Mutating a nanobody against a DUF2577 domain-containing protein

The target was a DUF2577 domain-containing protein from Bacilli: MDQYLTIEKFNKLLTKWNGKKVRVVKQEIDDCDELIIDLRAVTYESNPHRLDEYTPLHSLQLNGTGQVENSAQNMEQLPSSVYEIPLEDSSLYQFDGSRFSLTTDRGIYTIEVIE

The starting nanobody, numbered sequentially along its chain, was: EVQLVESGGGLVQPGGSLRLSCAASGFRSSNYSMSWVRQAPGKGLEWVATIGGISGRTDYVDSVKGRFTISRDNAKKSLYLQMNSLRAEDTAVYYCAKIFSFINEILYRGQGTLVTVSS

The predicted pose of the binder on its target:
């Protein structure tokens, strides 16, 4: 049975996966972006004095080495070391023992260990 | 390796039409959105249109609505931009692109194809 978590509890549980390789997927109706991260750290940022609407008030930041897989099964390393999931007041957080889920107005993010 | 190759650009008179093509290879699946972006001389990149991977939903920047049509053929791994009623301000290098949502930046794009609209 899945129950919703506070962002604080979610972050605490996800931090136990520091040092692991994880697969992060953002699923929208007409788009699916996938990322593999050697996860180093998870941070939560709040920006209540943002200067424009494009800067999120809150974000979950996945720190680590990010890679994408192409059809030739090659991994391409991305130059960024921080990957953001923008969060909204209505976001829902779940963990079912093997998969973290973040449900947002724009889509569902899932995080799973792949090794 | 992901590769995107644009073609179909050229010189055309105002009011004319062109159809741009993008050959895509190296993607793991077809359930991703694809976009056309353009760069006019001396300007920054401008998003033009996006098509969704599953439903084929489309969206366009206001300046091209009613004149441009984005489409895709997943069996041929191709993306298209039909441009009608071209105007001088449509002059640009056009790129097909994949924008990555985790960093909101272009992840992949091709070399571009030049469209010149001039009398």
């Amino acid at each position: 049975m899945d129950q919703y978590l506070t962002i604080e509890k979610f972050n605490k549980l996800l931090t136990k996966w520091n040092g692991k390789k994880v697969r992060v997927v953002k699923q929208e109706i007409d788009d699916c972006d996938e990322l593999i991260i050697d996860l180093r750290a998870v941070t939560y940022e709040s920006n209540p004095h943002r200067l424009d609407e494009y800067t999120p008030l809150h974000s979950l930041q996945l720190n680590g080495t990010g890679q994408v897989e192409n059809s030739a099964q090659n991994m391409e390393q991305l130059p960024s070391s921080v990957y953001e999931i923008p969060l909204e007041d209505s976001s829902l957080y779940q963990f079912d023992g093997s998969r973290f889920s973040l449900t947002t107005d724009r889509g569902i993010y899932t995080i799973e260990v792949i090794e | 390796e992901v590769q995107l190759v644009e073609s179909g650009g050229g010189l055309v008179q105002p009011g004319g039409s062109l159809r741009l093509s993008c050959a895509a290879s190296g993607f793991r699946s077809s359930n991703y959105s694809m976009s056309w972006v353009r760069q006019a001389p001396g300007k920054g990149l401008e998003w033009v249109a996006t098509i969704g991977g599953i439903s084929g939903r489309t969206d366009y920047v206001d300046s091209v609505k009613g004149r441009f049509t984005i489409s895709r053929d997943n069996a041929k791994k191709s993306l298209y931009l039909q441009m009608n009623s071209l105007r001088a301000e449509d002059t640009a290098v056009y790129y097909c692109a994949k924008i990555f949502s985790f960093i909101n930046e272009i992840l992949y794009r091709g070399q571009g194809t030049l469209v010149t609209v001039s009398s």

All structures and binding effects described here came from computation, and none was measured.

Round 1 changed binder glycine 52 to arginine in CDR2 and isoleucine 103 to leucine in CDR3. Relative to the starting design, the pair weakened the predicted association. Neither version could be placed reliably on the target, so no contacts explained the difference. The starting design remained the incumbent.

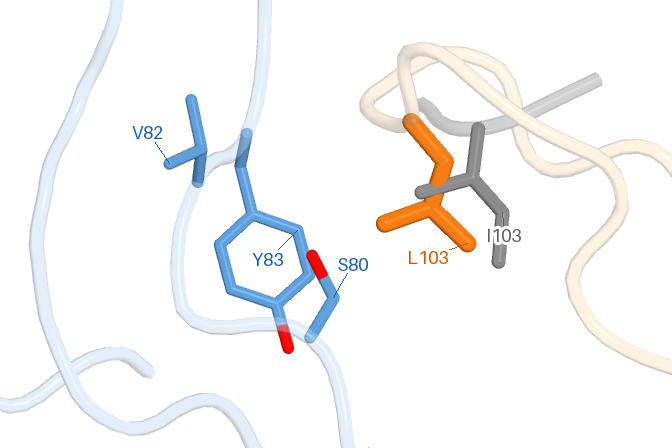
Isoleucine 103 to leucine, with the old side chain gray, the new one orange, and target Ser80, Val82 and Tyr83 blue. The close-ups each come from a single predicted structure, whose polar contacts are dashed; some don't hold up in repeat predictions, and the text doesn't count them.

In round 2, tyrosine 32 to valine in CDR1 and isoleucine 54 to asparagine in CDR2 were together expected to strengthen the complex. A credible pose now emerged. Binder Asn54 hydrogen-bonded to the backbone of target Ile29 and, through its own backbone, to target Asp30, while Val32 only grazed target Asp30 and Asp31. An amide may have suited this acidic turn, or removing the bulky tyrosine may have let it approach, but the effects could not be separated. Both mutations were carried forward.

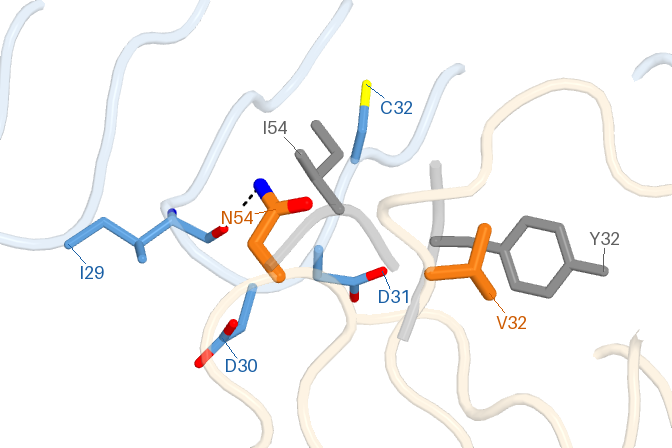
Isoleucine 54 to asparagine and tyrosine 32 to valine, with target Ile29, Asp30, Asp31 and Cys32.

With serine 101 to asparagine in CDR3, the round 3 binder was predicted to bind more loosely. Ser101 had hydrogen-bonded to target Asp33 through both backbone and hydroxyl, and the variant had no dependable pose. Asparagine can also donate hydrogen bonds, so the trouble probably lay in its size and geometry. Serine stayed.

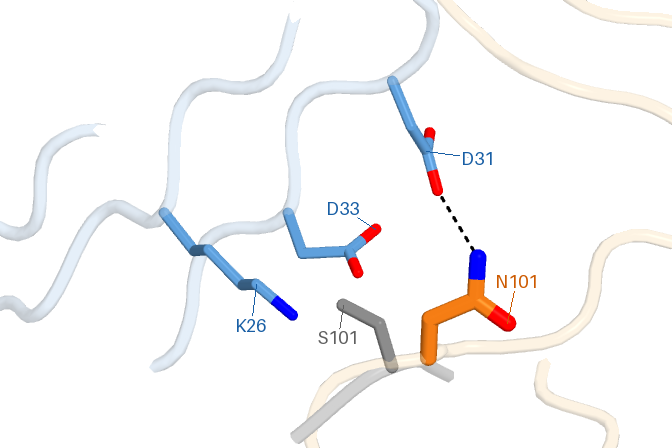
Serine 101 to asparagine, with target Lys26, Asp31 and Asp33.

Round 4 combined asparagine 54 to arginine with serine 101 to aspartate. Relative to the incumbent, this greatly weakened the modelled association. The pose became uncertain, and with it the bonds from these positions to target Ile29, Asp30 and Asp33. A carboxylate beside Asp33 would plausibly be repelled, although the arginine could have contributed too. Neither was kept.

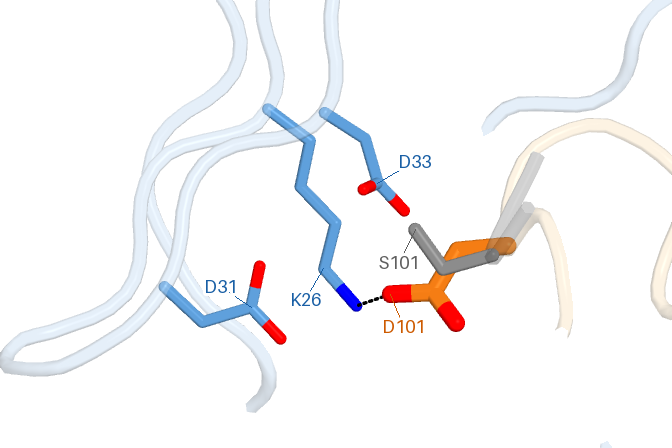
Serine 101 to aspartate, with target Lys26, Asp31 and Asp33.

In round 5, glycine 52 to arginine with serine 101 to lysine was expected to weaken the complex severely. Binder Gly52 had lightly touched target Asp30 and Ser101 had bonded to target Asp33, but the variant found no convincing placement and was dropped. Positive charge looks attractive against an acidic surface, yet these long side chains may not have fitted where such small ones had been.

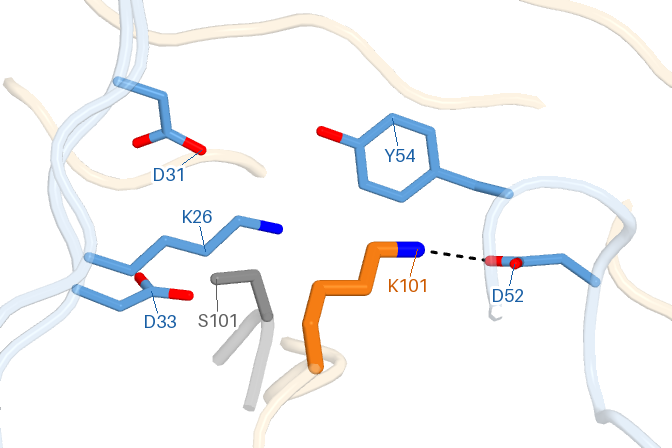
Serine 101 to lysine, with target Lys26, Asp31, Asp33, Asp52 and Tyr54.

Round 6 changed serine 29 to phenylalanine in CDR1, and the binder was predicted to bind much like the incumbent. The serine had only brushed target Cys32, and the ring found no lasting partner. Elsewhere, binder Val2 gained packing against target Asn70, as did binder Phe102 against target Val25, and binder Arg28 lost a like-charge approach to target Arg23. Binder Asn31, however, lost its bond to the target's Glu28 backbone and its packing with Asp30. These shifts may have cancelled, and serine was retained.

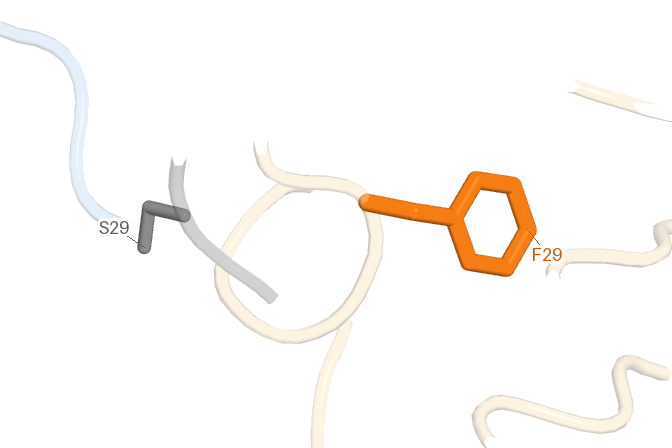
Serine 29 to phenylalanine, with the old binder laid onto the new pose and no target residue near enough to draw.

In round 7, asparagine 31 to threonine in CDR1 left the computed association essentially unaltered. Asn31 had hydrogen-bonded to the target backbone at Glu28, Ile29 and Asp31, rested against Asp30 and Asp31, and paired backbones with Cys32. Threonine merely skimmed the aspartates, while binder Gly53 gained a backbone hydrogen bond to target Asp30. The contacts did not really explain why so much could be lost so cheaply. The incumbent stood.

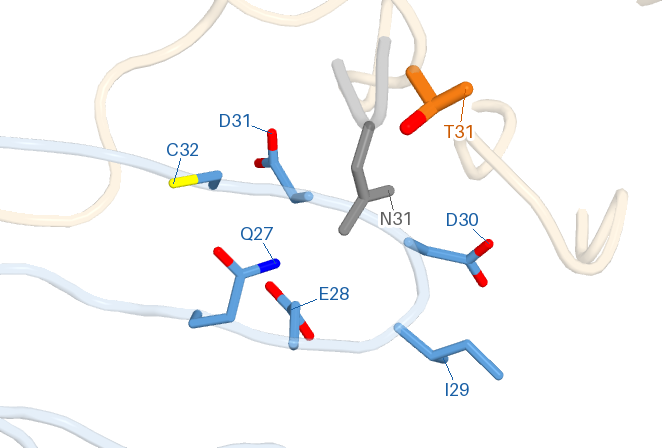
Asparagine 31 to threonine, with the target segment from Gln27 to Cys32.

Serine 55 to aspartate in CDR2, tried in round 8, was expected to weaken the complex greatly. Ser55 had held target Asp30 through both its backbone and its hydroxyl, and the variant had no reliable pose. The likely cause was that a hydrogen-bond donor facing a carboxylate had become another negative charge. The mutation was discarded.

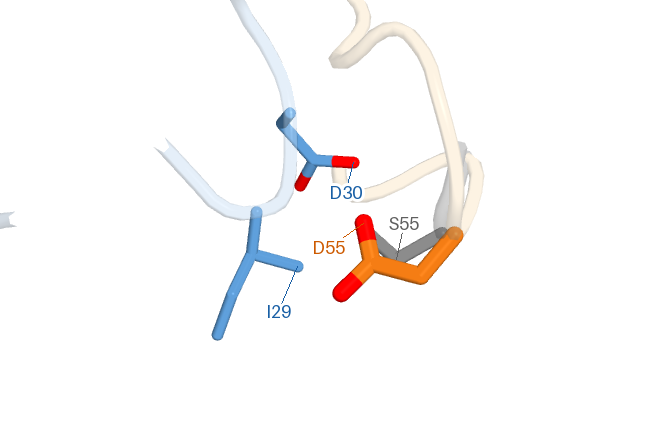
Serine 55 to aspartate, with the variant laid onto the earlier design's pose beside target Ile29 and Asp30.

With lysine 98 to asparagine in CDR3, the round 9 binder was predicted to hold the target more loosely. Lys98 had formed salt bridges with target Asp31 and Asp33, and without it the placement became doubtful. A short, neutral amide presumably offered neither the reach nor the charge for those carboxylates, and lysine stayed.

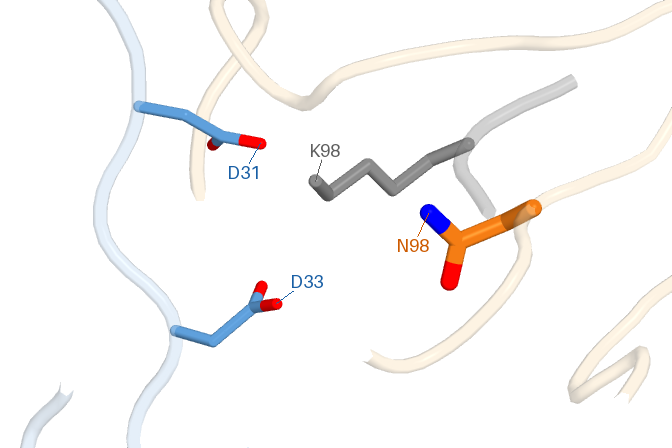
Lysine 98 to asparagine, with target Asp31 and Asp33.

Round 10 changed phenylalanine 102 to tryptophan in CDR3, which weakened the predicted association relative to the incumbent. Phe102 had lain against target Val24, Lys26, Asp33, Leu35 and Tyr109, a largely nonpolar patch on the strands. Tryptophan kept most of these partners, trading Asp33 for Tyr83, and binder Glu105 picked up target Pro79. The contacts showed no obvious defect, though the larger ring may have fitted less comfortably. It was not kept.

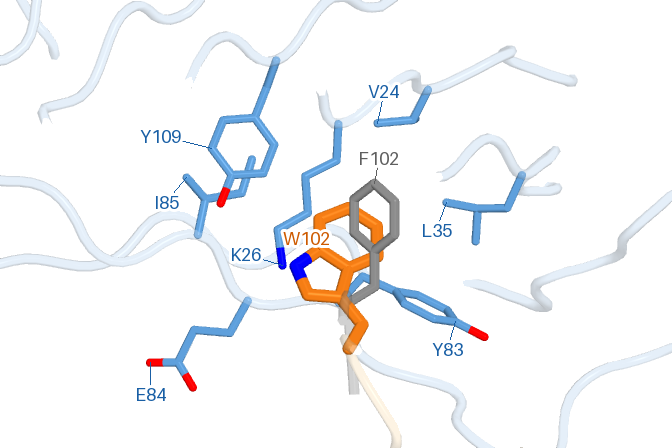
Phenylalanine 102 to tryptophan, with target residues including Val24, Lys26, Leu35, Tyr83 and Tyr109.

In round 11, tyrosine 108 to threonine in CDR3 was expected to weaken the complex. The tyrosine had made only glancing contact with target Val68, Glu69, Asn70 and Glu76, and threonine made none that persisted. Even that light coverage seemed to be worth something, and tyrosine remained.

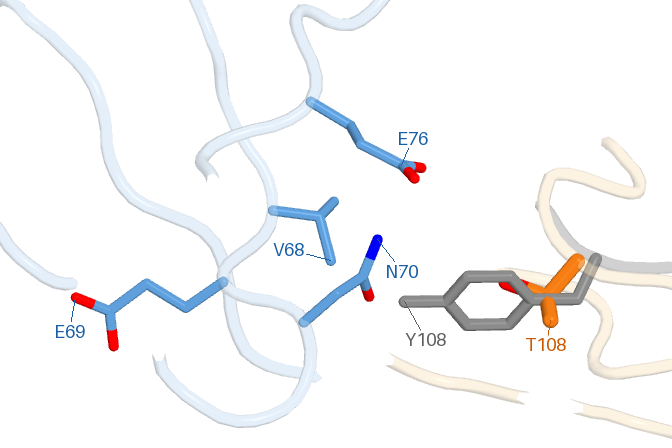
Tyrosine 108 to threonine, with target Val68, Glu69, Asn70 and Glu76.

Round 12 paired isoleucine 99 to tyrosine with serine 101 to phenylalanine, both in CDR3, and predicted binding became far looser. Binder Ile99 had just reached target Asp31 and Asp33, while Ser101 had bonded to Asp33. The variant lacked a trustworthy pose and was set aside. The rings may have crowded the aspartates while a useful hydroxyl was lost, but neither mutation was tested alone.

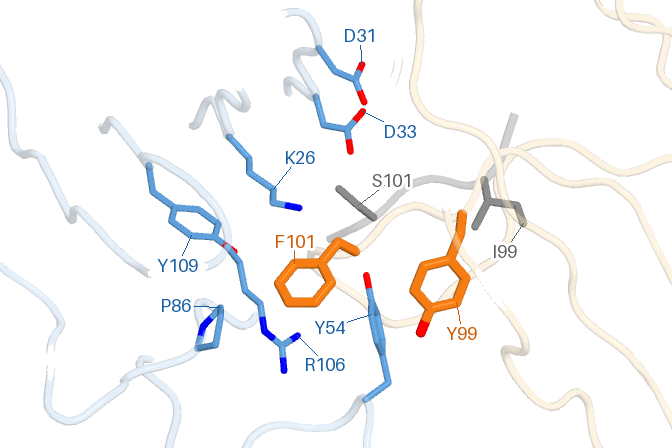
Serine 101 to phenylalanine and isoleucine 99 to tyrosine, with target residues including Lys26, Asp31, Asp33 and Tyr109.

In round 13, phenylalanine 102 to histidine weakened the modelled association relative to the incumbent. Where phenylalanine had covered the target patch around Val24, Leu35 and Tyr109, histidine gave no well-defined complex, and it was rejected. Taken with tryptophan, this smaller, more polar ring suggested that the patch preferred both the size and the hydrophobicity of a phenyl group.

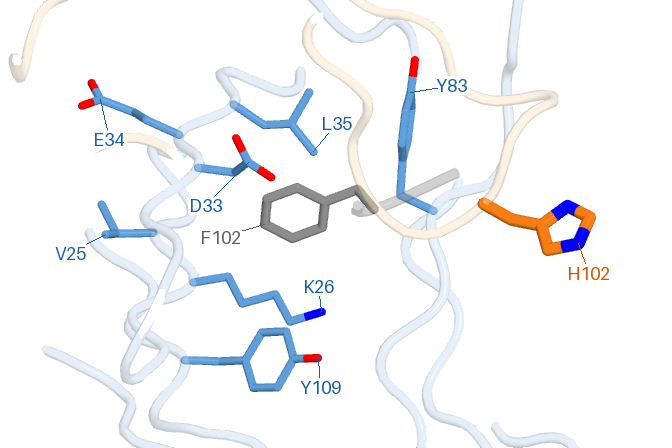
Phenylalanine 102 to histidine, with the variant laid onto the earlier design's pose near target Lys26, Asp33, Leu35, Tyr83 and Tyr109.

Round 14 brought together glycine 52 to arginine and serine 101 to asparagine, which were expected to weaken the complex greatly. The incumbent's contacts with target Asp30 and Asp33 gave way to an uncertain pose, and the pair was dropped. Asn101 alone had done less harm on the same incumbent, so Arg52 appeared to add a penalty, perhaps for lack of room.

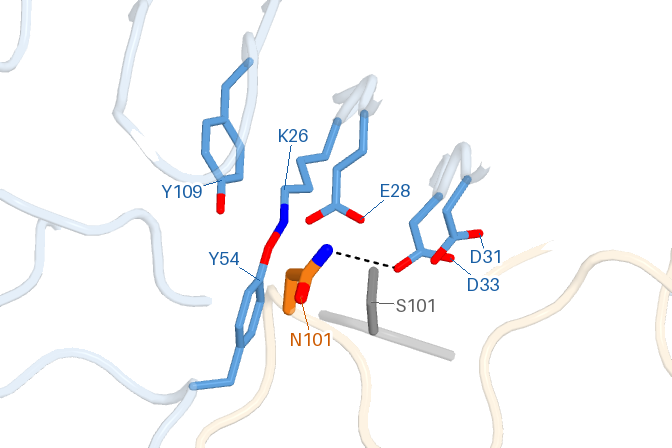
Serine 101 to asparagine, with target residues including Lys26, Glu28, Asp31 and Asp33.

With glycine 53 to histidine in CDR2, the round 15 binder was predicted to bind more tightly. Position 53 kept its backbone-to-backbone hydrogen bond with target Asp30, and the imidazole showed no contact of its own. Binder Ser33, however, gained a hydrogen bond to the Asp30 backbone. The benefit may therefore have been indirect, with the replacement of a flexible glycine settling the loops around the target's turn. This design became the incumbent.

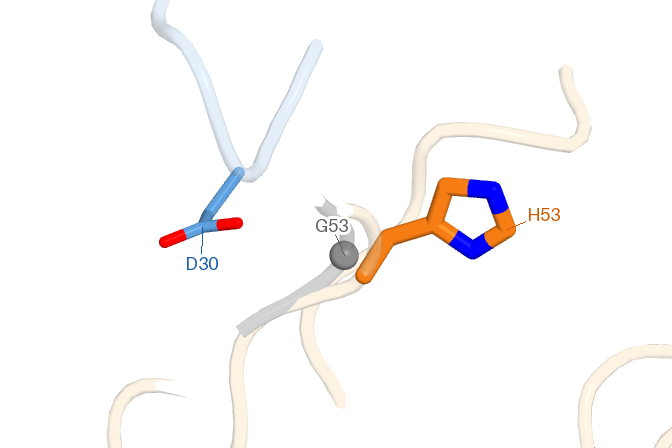
Glycine 53 to histidine, with target Asp30.

Round 16 changed tyrosine 108 to asparagine, which sharply weakened the computed association. In the current incumbent, Tyr108 hydrogen-bonded to target Glu76, whereas the variant could not be placed with any assurance. Asparagine, like threonine earlier, was probably too short to reach that part of the target, and tyrosine stayed.

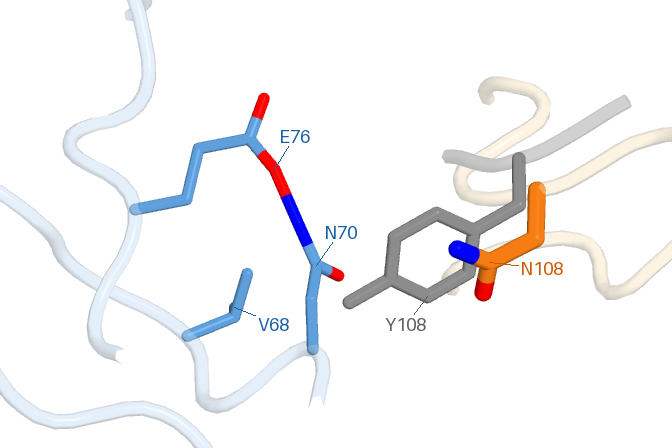
Tyrosine 108 to asparagine, with target Val68, Asn70 and Glu76.

In round 17, isoleucine 103 to threonine in CDR3 was expected to strengthen the complex. Both side chains leaned on target Tyr83, but nearby binder Ser101 now gained a hydrogen bond to target Lys26 and packing against target Asp33. The smaller, still beta-branched threonine may have let the loop seat more closely. Leucine had been tried here only alongside Arg52, so it offered no clean comparison. Threonine was kept.

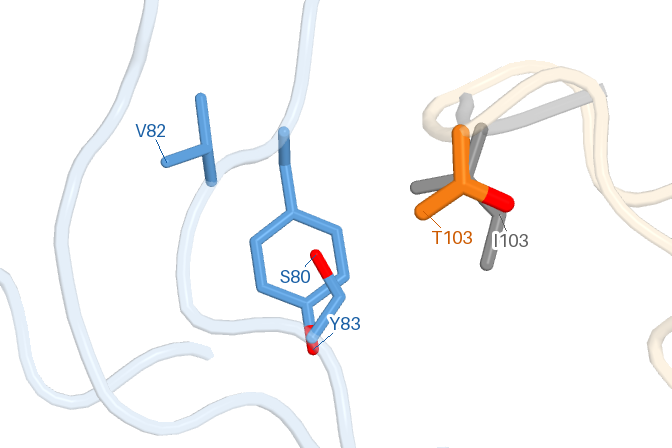
Isoleucine 103 to threonine, with target Ser80, Val82 and Tyr83.

The best design overall thus carried tyrosine 32 to valine, glycine 53 to histidine, isoleucine 54 to asparagine and isoleucine 103 to threonine. It was predicted to bind far better than the start, although its modelled interface warranted only moderate confidence.

Its sequence was: EVQLVESGGGLVQPGGSLRLSCAASGFRSSNVSMSWVRQAPGKGLEWVATIGHNSGRTDYVDSVKGRFTISRDNAKKSLYLQMNSLRAEDTAVYYCAKIFSFTNEILYRGQGTLVTVSS

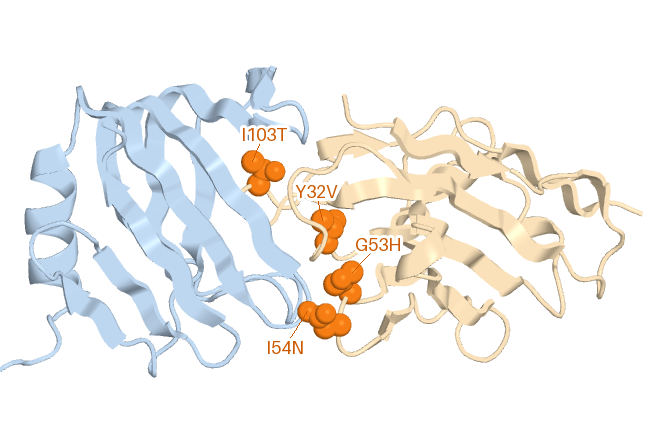
The whole final complex, with the target pale blue, the binder pale orange, and side chains that differ from the start as orange spheres.

Above all, the predictions favored a binder that met the target's acidic stretch of Asp30, Asp31 and Asp33 with backbone groups and compact hydrogen-bond donors. Binder Ser33, Asn54, Ser55 and the backbone of His53 gathered around Asp30, while Ser101 bonded to target Lys26, Asp31 and Asp33. Positive charge was favored at binder Lys98, which bridged Asp31 and Asp33. Binder Arg28 likewise paired with target Glu34 and Glu69, though it was never varied.

On the target's strands, the predictions favored phenylalanine at binder position 102, beside the untested Phe100, along with threonine at 103 against target Tyr83 and a tyrosine at 108 long enough to reach target Glu76. Binder positions 29 and 31 each tolerated the one substitution tried. The changes to avoid were an acid at 55, a larger residue at 101, loss of the charge at 98, a bulkier or more polar ring at 102, a short side chain at 108 and, probably, arginine at 52.